# Side-chain recognition between an antibody Fv and a Micrococcales toxin

The starting design was an antibody Fv with no well-defined position on its target, a toxin from Micrococcales. All structures and binding effects described here were computed, and would have to be confirmed by experiment.

Target sequence, possibly a single domain of the toxin: MSITWSSAAGKHGIARDEVIFAMSRAHLVVDPFGPRRAGRLRPPALYIGPSRSGTLEILAMHEPPRHIFVFHVMRLRHSTAAAVGYEGEGT

Starting Fv: VH: EVKLVESGGGLVKPGGSLKLSCAASGFTSDGYYDSWVRQTADKRLEWVASIIFSGFAYYSGSVKGRFTISRDIARNILYLQMSSLRSEDTAMYYCARHDIISPDEDYWGQGTLVTVSA VL: DVVVTQTPLSLPVSLGDQASISCRSSQSLTDDDGDIQVEWYLQKPGQSPKLLIYKNSNRASGVPDRFSGSGSGTDFTLKISRVEAEDLGVYYCFQALHWPETFGGGTKLEIK

Co-folded model of the target and the binder:
Amino acid sequence: MSITWSSAAGKHGIARDEVIFAMSRAHLVVDPFGPRRAGRLRPPALYIGPSRSGTLEILAMHEPPRHIFVFHVMRLRHSTAAAVGYEGEGT
Amino acid sequence: EVKLVESGGGLVKPGGSLKLSCAASGFTSDGYYDSWVRQTADKRLEWVASIIFSGFAYYSGSVKGRFTISRDIARNILYLQMSSLRSEDTAMYYCARHDIISPDEDYWGQGTLVTVSA
Amino acid sequence: DVVVTQTPLSLPVSLGDQASISCRSSQSLTDDDGDIQVEWYLQKPGQSPKLLIYKNSNRASGVPDRFSGSGSGTDFTLKISRVEAEDLGVYYCFQALHWPETFGGGTKLEIK
């Protein structure tokens, strides 16, 4: 099992342990979320989950069986919540 | 101090159901990859199912649609719900855990025996 | 499914010998990042399996440096430079790249 991170995943200062916690306790997971990215076998999944920094939105590629690539992390945006019909915590 | 302990194995007739449990203790990370792996009497190993820390579950073709892997995060328990059991499901069932941050370490339980016999 | 074939099925050795176990995959095990997704496990008598090697060539925690993994493409090898009594058991190679993950058939390392 491995997890890798784009440079963009760190852009908003959310620590990697916060991201893992948010994903493990996600309020909502949307898979697939959006189109397949160039050079990848599968579309990403969207996670909406709790952290000490507030409710997060997270985009990750799941490359079964054992690889996860996180490429987007920030506090949950209203536009993201609306796009997937999420009405819970952080909205 | 970390430990995995399987339970719930036993004798069951074909077409029956059984739920296995794997109790985890002493683990402090949130980022685990948990699996059920089974071993038949001829010592062959077969990966059965996995669940990653985010809740996504993956199944071998031989069990997909019949088995469900799940977990109770608060109690740190991994489950395998087995349904429509067949004689070829007879095996020692191990739970195994890997930490995504520490890929150099794995943890296995002692196994629980499932026997499917008419 | 990706077929993983181990040879030999049984490997009798004397203590202190070098041992070599082969693993052949029906498909390449190199991922898009260039990592080789091969693992080796040892199951000692009466015990559960335990990780020895991950990503083809990296030793797991606590594994002595007499164990080494190598290979590329579809052909992989586990070597034990000097076999000790604690090394006896069944060795499994495992491919972790293709769905579903698959084990080799095992190689029993035993004393002559």
């Amino acid at each position: 099992m491995s997890i890798t991170w784009s440079s963009a995943a760190g852009k908003h200062g959310i620590a990697r342990d916060e991201v893992i916690f948010a994903m493990s306790r996600a309020h909502l997971v949307v898979d697939p979320f959006g189109p397949r990215r160039a050079g990848r076998l599968r579309p990403p999944a969207l996670y909406i989950g709790p952290s000490r920094s507030g409710t997060l939105e997270i985009l990750a590629m799941h490359e079964p069986p054992r690889h996860i690539f996180v490429f987007h992390v920030m506090r949950l945006r209203h536009s993201t919540a609306a796009a997937v019909g999420y009405e819970g915590e952080g909205t | 101090e970390v430990k995995l302990v399987e339970s719930g194995g036993g004798l069951v007739k074909p077409g029956g159901s059984l739920k296995l449990s794997c109790a985890a203790s002493g683990f402090t990370s949130d980022g685990y990859y948990d699996s059920w792996v089974r071993q038949t009497a001829d010592k062959r190993l077969e990966w059965v199912a996995s669940i990653i820390f985010s809740g996504f579950a993956y199944y071998s073709g031989s069990v997909k649609g019949r088995f469900t892997i799940s977990r109770d995060i608060a109690r740190n328990i991994l489950y395998l719900q087995m349904s429509s059991l067949r004689s070829e499901d007879t095996a020692m069932y191990y739970c195994a855990r890997h930490d995504i941050i520490s890929p150099d370490e794995d943890y296995w339980g002692q196994g629980t025996l499932v026997t499917v016999s008419a | 499914d990706v077929v993983v074939t181990q040879t030999p099925l049984s490997l009798p050795v004397s203590l202190g010998d070098q041992a070599s176990i082969s693993c052949r995959s029906s498909q390449s095990l190199t991922d898009d990042d260039g990592d080789i997704q091969v693992e080796w496990y040892l199951q000692k008598p009466g015990q559960s399996p335990k990780l020895l090697i991950y990503k083809n060539s990296n030793r797991a925690s606590g594994v002595p440096d007499r164990f080494s993994g190598s290979g590329s493409g579809t052909d992989f090898t586990l070597k034990i430079s000097r076999v000790e009594a604690e090394d006896l058991g069944v060795y499994y190679c495992f491919q972790a790249l293709h769905w579903p993950e698959t084990f080799g058939g095992g190689t029993k390392l035993e004393i002559k």

Antibody residues are labelled HC (heavy chain) or LC (light chain), and unlabelled residues belong to the toxin. Numbering is sequential along each chain. Each variant was made from, and compared with, the current lead, initially the starting design.

## HC F53N/I101V

This variant was predicted to weaken binding. It replaced an aromatic ring in CDR-H2 with a small polar amide and shortened a hydrophobic side chain in CDR-H3. Neither Fv had a reliable placement, so contacts could not explain the difference.

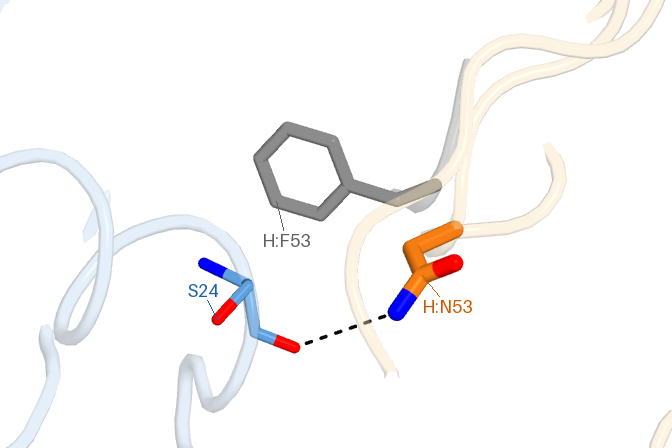
HC F53N near toxin S24, with the earlier Fv overlaid on the variant's pose, the old side chain in gray, the new one in orange and toxin residues in blue. Here and below, any dashes link polar atoms that lie close in one sampled model; a bond that most other predictions lack is treated as absent in the text.

## HC Y33L/F53P

Binding was predicted to weaken with this pair. It removed aromatic rings from CDR-H1 and CDR-H2, and the proline would also restrict the backbone. The orientation remained uncertain, leaving the cause unresolved, and the starting design was kept.

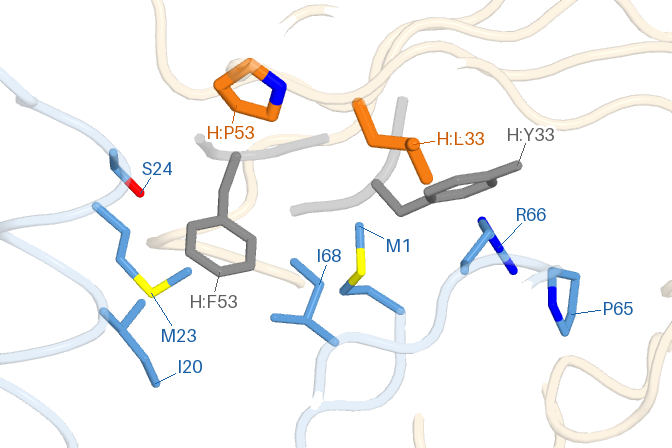
HC Y33L/F53P with toxin M1, I20, M23, S24, P65, R66 and I68.

## HC S54T/LC D33Y

These substitutions were predicted to be beneficial, and the variant became the current lead. The Fv now adopted a defined binding mode. In CDR-H2, HC T54, a methyl group larger than serine, lay against M23 and Y47. In CDR-L1, LC Y33 rested on H67 and hydrogen-bonded to R40, E63 and H67.

Tyrosine plausibly suited this polar patch because it offered both a flat surface and a hydroxyl, whereas aspartate was short and shared the charge of E63. The contributions of the two substitutions could not be separated.

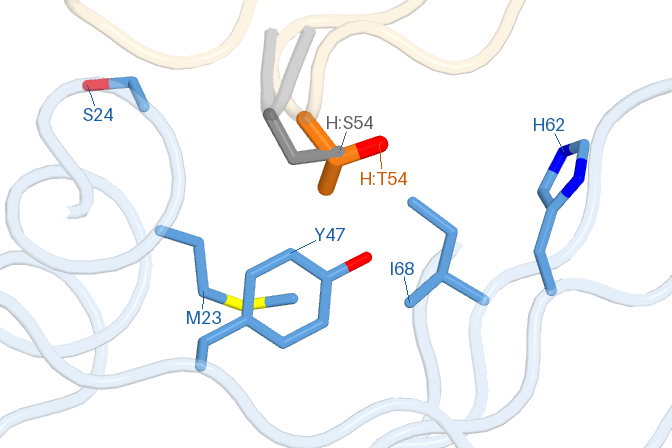
HC S54T with toxin M23, S24, Y47, H62 and I68.

## HC D30M/LC Y33R

The combination was predicted to be neutral and was not adopted. In CDR-H1, methionine kept the contact that HC D30 had made with helical F21 but gave up its salt bridge to R25. LC R33 lost the hydrogen bond to R40, formed a salt bridge with E63, and still packed against and hydrogen-bonded to H67. HC I100 also lost contact with S2. The new ion pair may have offset these losses.

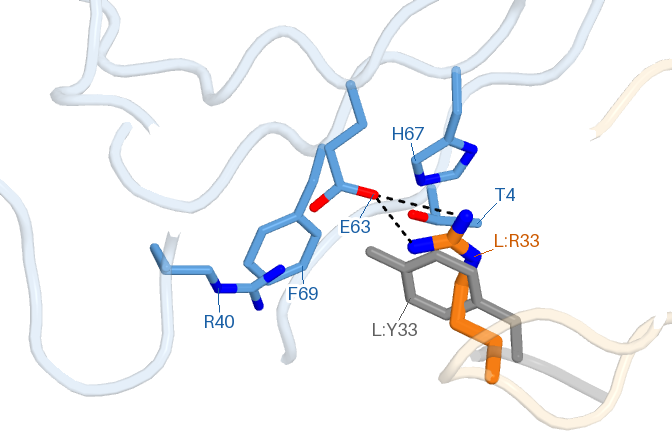
LC Y33R with toxin T4, R40, E63, H67 and F69.

## HC D99M/LC A96Y

This variant was expected to be a weaker binder than the current lead. HC D99 in CDR-H3 had made no consistent toxin contact, while LC A96 in CDR-L3 had sat against R66. After the substitutions, the Fv could no longer be placed reliably. Tyrosine may have crowded R66, or the aspartate may have supported its own loop.

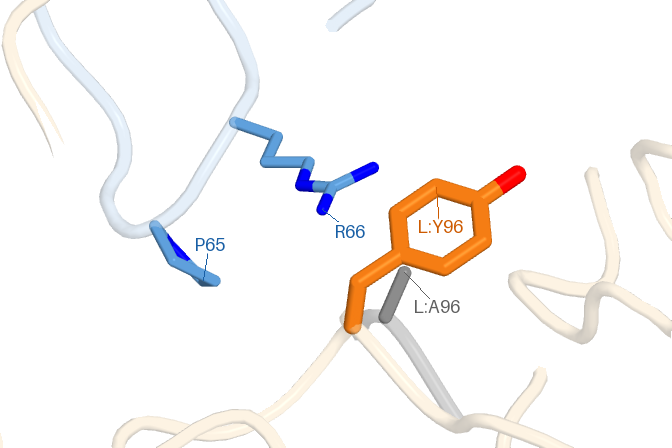
LC A96Y with toxin P65 and R66.

## HC F53V/Y58H

Together, these CDR-H2 substitutions were predicted to weaken binding greatly. HC F53 had nestled among helical I20, M23 and S24 and strand residue I68. HC Y58 had lain against P65 and hydrogen-bonded to its backbone. The variant had no defined orientation, perhaps because valine could not fill the largely hydrophobic site and histidine lacked the reach of tyrosine.

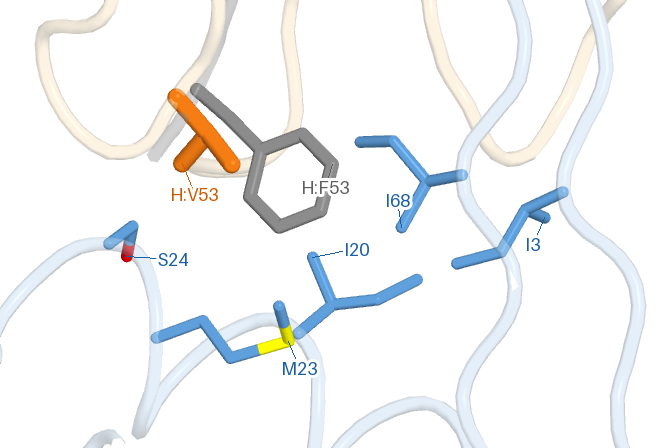
HC F53V overlaid on the current lead's pose, with toxin I3, I20, M23, S24 and I68.

## HC D99I/LC Y33I

Introducing two isoleucines was predicted to be deleterious. The binding mode became uncertain. An isoleucine side chain cannot form the hydrogen bonds that LC Y33 had made to R40, E63 and H67, which offered a likely explanation. However, this variant again removed HC D99, so an indirect role for that aspartate remained possible.

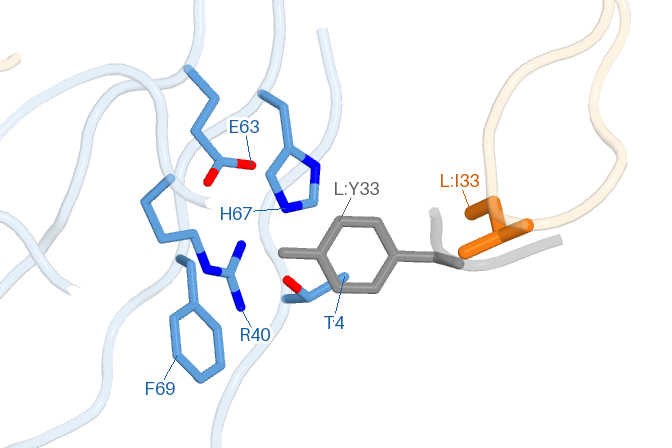
LC Y33I with toxin T4, R40, E63, H67 and F69.

## HC F53Y/I100L

Although chemically conservative, this pair was predicted to weaken binding. HC I100 in CDR-H3 had lain along M1, S2 and I3, and HC F53 had occupied the site beside the helix. No dependable placement emerged for the variant. The added hydroxyl may have fitted poorly among nonpolar neighbours, and the different branching of leucine may have disturbed packing.

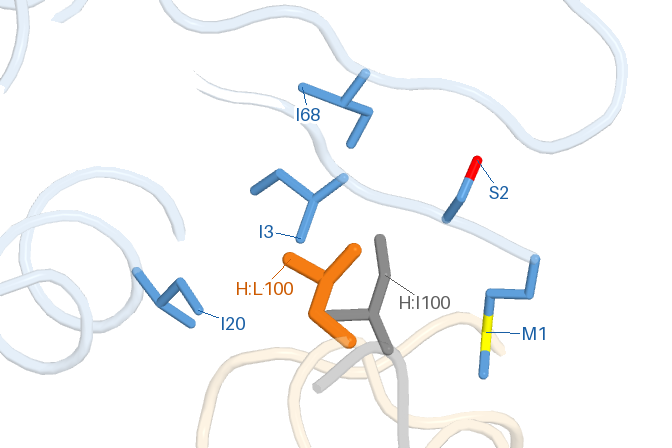
HC I100L overlaid on the current lead's pose, with toxin M1, S2, I3, I20 and I68.

## HC F53Y/LC Y33G

This variant was expected to be a much weaker binder. Glycine removed the entire side chain that had engaged R40, E63 and H67, and the Fv's position was again unresolved. Since the preceding variant shared HC F53Y, the larger decline suggested that losing LC Y33 cost more than HC I100L did.

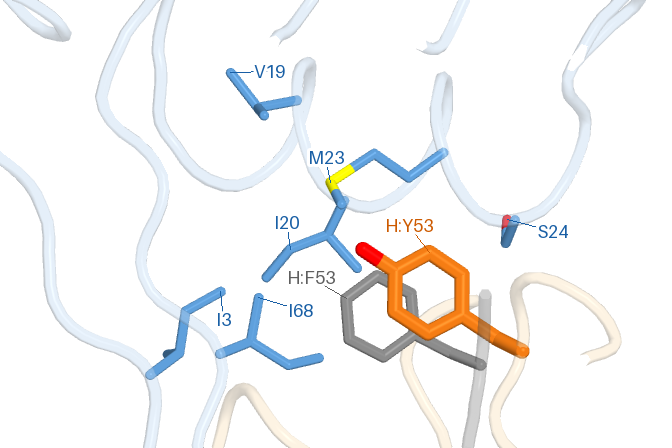
HC F53Y overlaid on the current lead's pose, with toxin I3, V19, I20, M23, S24 and I68.

## HC F53I/LC Y33N

These substitutions were predicted to be strongly deleterious. No clear binding mode remained. Isoleucine preserved hydrophobicity near I20, M23 and I68 without the breadth of a ring, and asparagine preserved hydrogen-bonding ability without the length of tyrosine. Shape and reach may therefore have mattered at one or both positions.

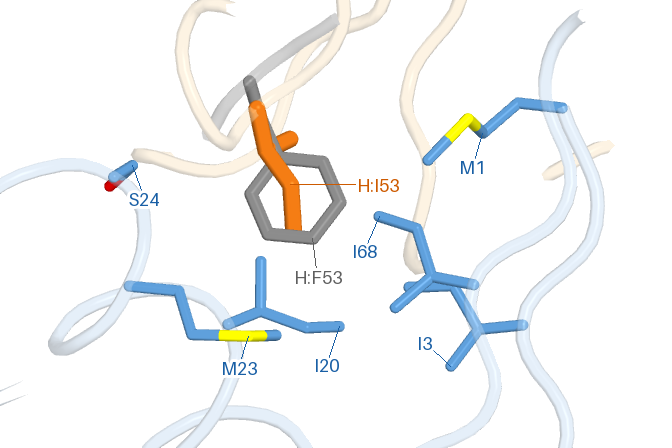
HC F53I with toxin M1, I3, I20, M23, S24 and I68.

## HC I100V/LC W99N

This pair was predicted to strengthen binding, and it became the current lead. HC V100 kept the contact with M1 but lost those with S2 and I3. In CDR-L3, LC W99 had packed against P64, whereas asparagine only grazed P65. These diminished contacts did not explain the gain, although less bulk may have let the surrounding loops settle more comfortably.

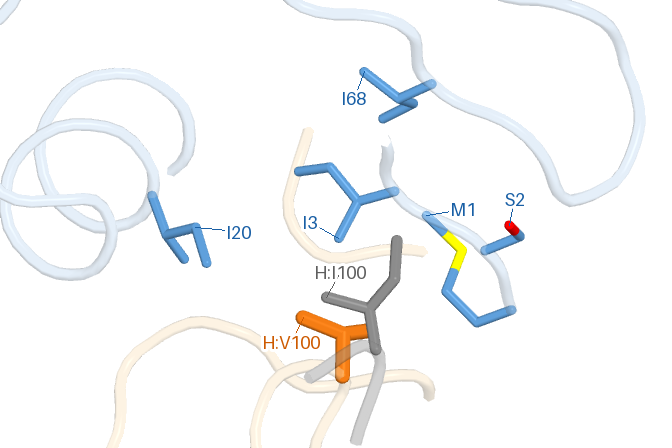
HC I100V with toxin M1, S2, I3, I20 and I68.

## HC D30W/Y33Q

This CDR-H1 variant was expected to be a weaker binder. HC W30 spread over D17, I20 and F21 and hydrogen-bonded to the D17 backbone, but the salt bridge to R25 was gone. HC Y33 had packed against M1 and R66, while glutamine retained M1 packing and hydrogen-bonded to the M1 backbone and to R66.

Elsewhere, HC I73 met R25, and LC Y33 regained a hydrogen bond to R40 that the current lead lacked. The additions apparently failed to compensate for the lost ion pair, the lost tyrosine ring, or both.

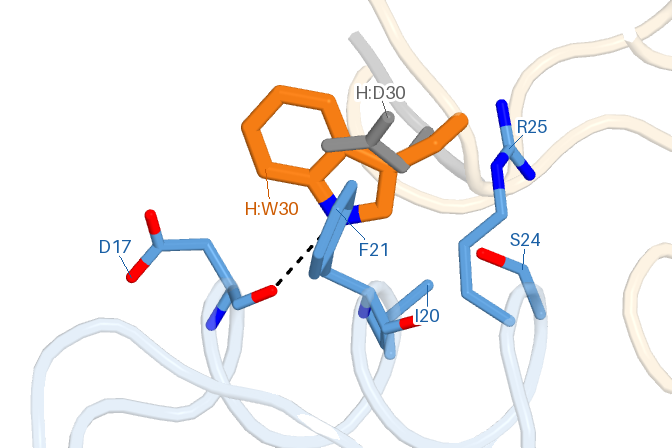
HC D30W with toxin D17, I20, F21, S24 and R25.

## HC G31M/F53Y

The pair was predicted to weaken binding sharply. In CDR-H1, HC G31 had only brushed I20, whereas methionine packed against M23 and S24. HC Y53 left the site that phenylalanine had filled among I3, I20, M23, S24 and I68, and instead packed against and hydrogen-bonded to Y47.

HC F56 gained contact with R42, and LC K55 a hydrogen bond to S2, but HC D30 lost F21 and HC I52 lost M1 and I68. Vacating the hydrophobic site was probably costly, whether the methionine or the hydroxyl caused the move.

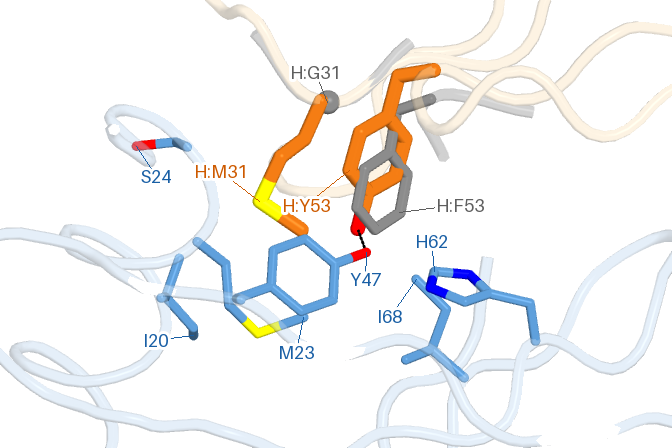
HC G31M/F53Y, with the earlier Fv overlaid on the variant's pose, beside toxin I20, M23, S24, Y47, H62 and I68.

## LC D35N/L97S

These substitutions were predicted to be beneficial and were carried forward. In CDR-L1, LC N35 lightly touched S2, where aspartate had made no consistent contact. In CDR-L3, LC S97 remained as marginal to P65 as leucine had been.

The clearer changes lay elsewhere. HC T54 gained packing and a hydrogen bond with H62, and HC F56 met R42, while HC I52 lost H62 and LC E101 lost packing against R66. The benefit may thus have come indirectly, through an adjusted fit of CDR-H2.

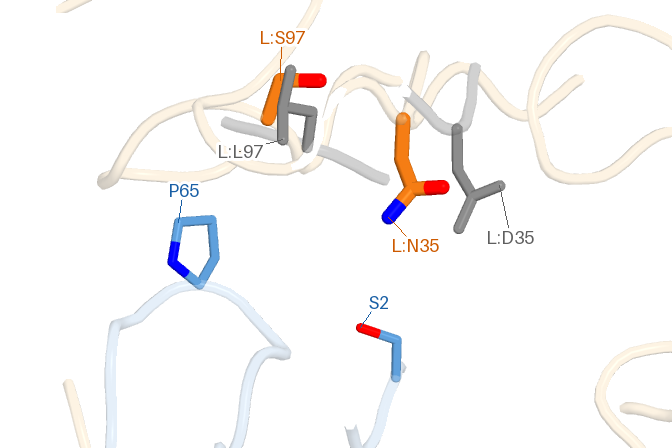
LC D35N/L97S with toxin S2 and P65.

## HC G31V/LC Q37Y

This variant was expected to be a stronger binder, and it became the current lead. HC V31 turned a glancing contact with I20 into nonpolar packing, without taking up the M23 and S24 contacts seen with methionine. In CDR-L1, LC Q37 had scarcely reached M1, whereas tyrosine hydrogen-bonded to the S2 backbone and lay against R66.

HC Y58 also recovered its hydrogen bond to the P65 backbone, although HC D30 lost F21 and LC E101 lost a salt bridge to R66. Both substitutions plausibly filled underused space, but neither was tested alone.

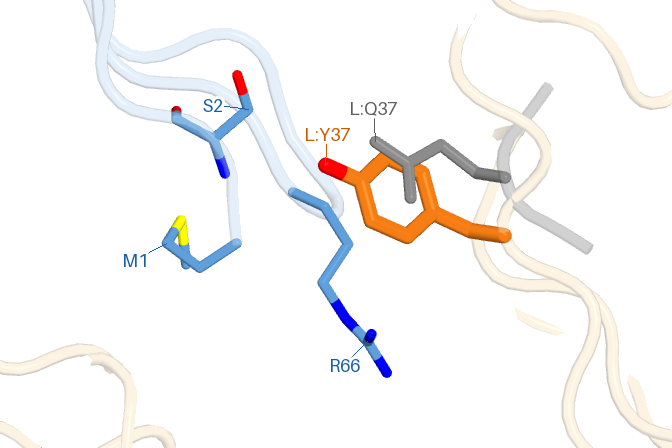
LC Q37Y with toxin M1, S2 and R66.

## HC Y33D/S102N

This combination was predicted to be deleterious. HC D33 exchanged the tyrosine's packing against M1 and R66 for a hydrogen bond to S2 and a salt bridge to R66. HC position 102 in CDR-H3 made no consistent contact as either residue.

The Fv shifted, bringing HC I52 and HC Y58 against R66 and HC V100 against I20. It lost the HC D30 salt bridge to R25, along with the packing of HC I52 on M1 and HC T54 on M23. The new ion pair apparently did not repay this disruption.

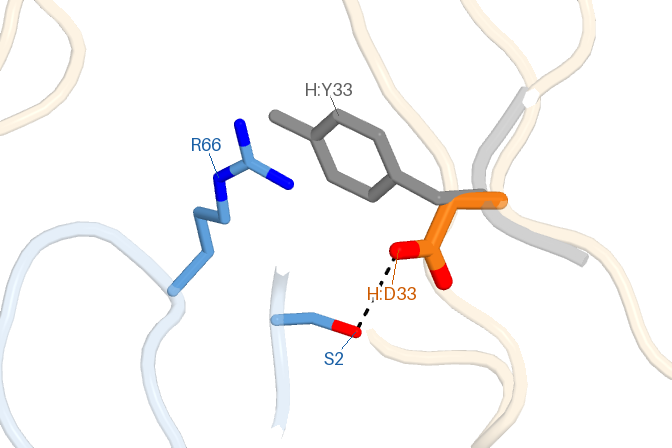
HC Y33D, with the earlier Fv overlaid on the variant's pose, beside toxin S2 and R66.

## LC Y33Q/E101G

Binding was predicted to weaken greatly, and the current lead was retained. LC Y33 had hydrogen-bonded to E63 and rested on H67, while LC E101 in CDR-L3 had packed against P65. The variant could not be positioned reliably. Glutamine offered neither the ring of tyrosine nor the charge of arginine, and glycine may have loosened CDR-L3.

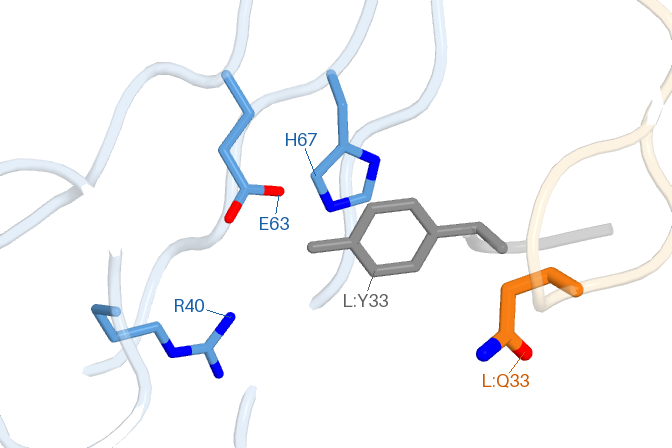
LC Y33Q overlaid on the current lead's pose, with toxin R40, E63 and H67.

## The resulting Fv and the toxin's preferences

The best design carried HC G31V/S54T/I100V and LC D33Y/D35N/Q37Y/L97S/W99N. It had a well-defined modelled interface and was expected to be a far stronger binder than the starting design.

Final Fv: VH: EVKLVESGGGLVKPGGSLKLSCAASGFTSDVYYDSWVRQTADKRLEWVASIIFTGFAYYSGSVKGRFTISRDIARNILYLQMSSLRSEDTAMYYCARHDVISPDEDYWGQGTLVTVSA VL: DVVVTQTPLSLPVSLGDQASISCRSSQSLTDDYGNIYVEWYLQKPGQSPKLLIYKNSNRASGVPDRFSGSGSGTDFTLKISRVEAEDLGVYYCFQASHNPETFGGGTKLEIK

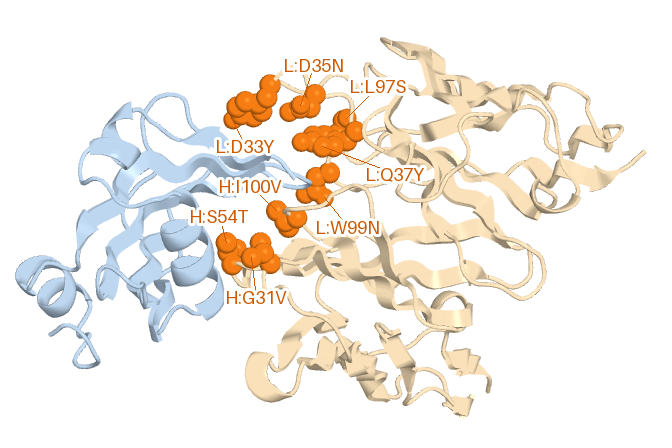
The complete complex, with the toxin in pale blue, the Fv in pale orange and side chains that differ from the starting design as orange spheres.

Because substitutions came in pairs, preferences at single positions remained inferences. At the toxin helix, the predictions favored phenylalanine at HC 53, set among I3, I20, M23, S24 and I68. Every variant replacing it fared worse, even with tyrosine. Around it, they favored compact side chains, with HC V31 against I20 and HC T54 against M23, Y47 and H62, and an acidic HC D30 paired with R25.

Along the toxin segment from H62 to H67, the predictions favored aromatic residues. HC F56 and HC Y58 covered P64, HC Y33 and LC Y37 packed against R66, and LC Y33 engaged E63 and H67. Arginine, also long and able to donate hydrogen bonds, was the only replacement for LC Y33 that appeared tolerated. LC E39 supplied a counter-charge to R66, while the aliphatic HC I52 and HC V100 met M1.

The predictions favored modestly sized residues at LC 96 and LC 99, beside the loop from P64 to R66. They argued against short or purely aliphatic side chains at LC 33, and against trading established aromatic packing for additional polar contacts.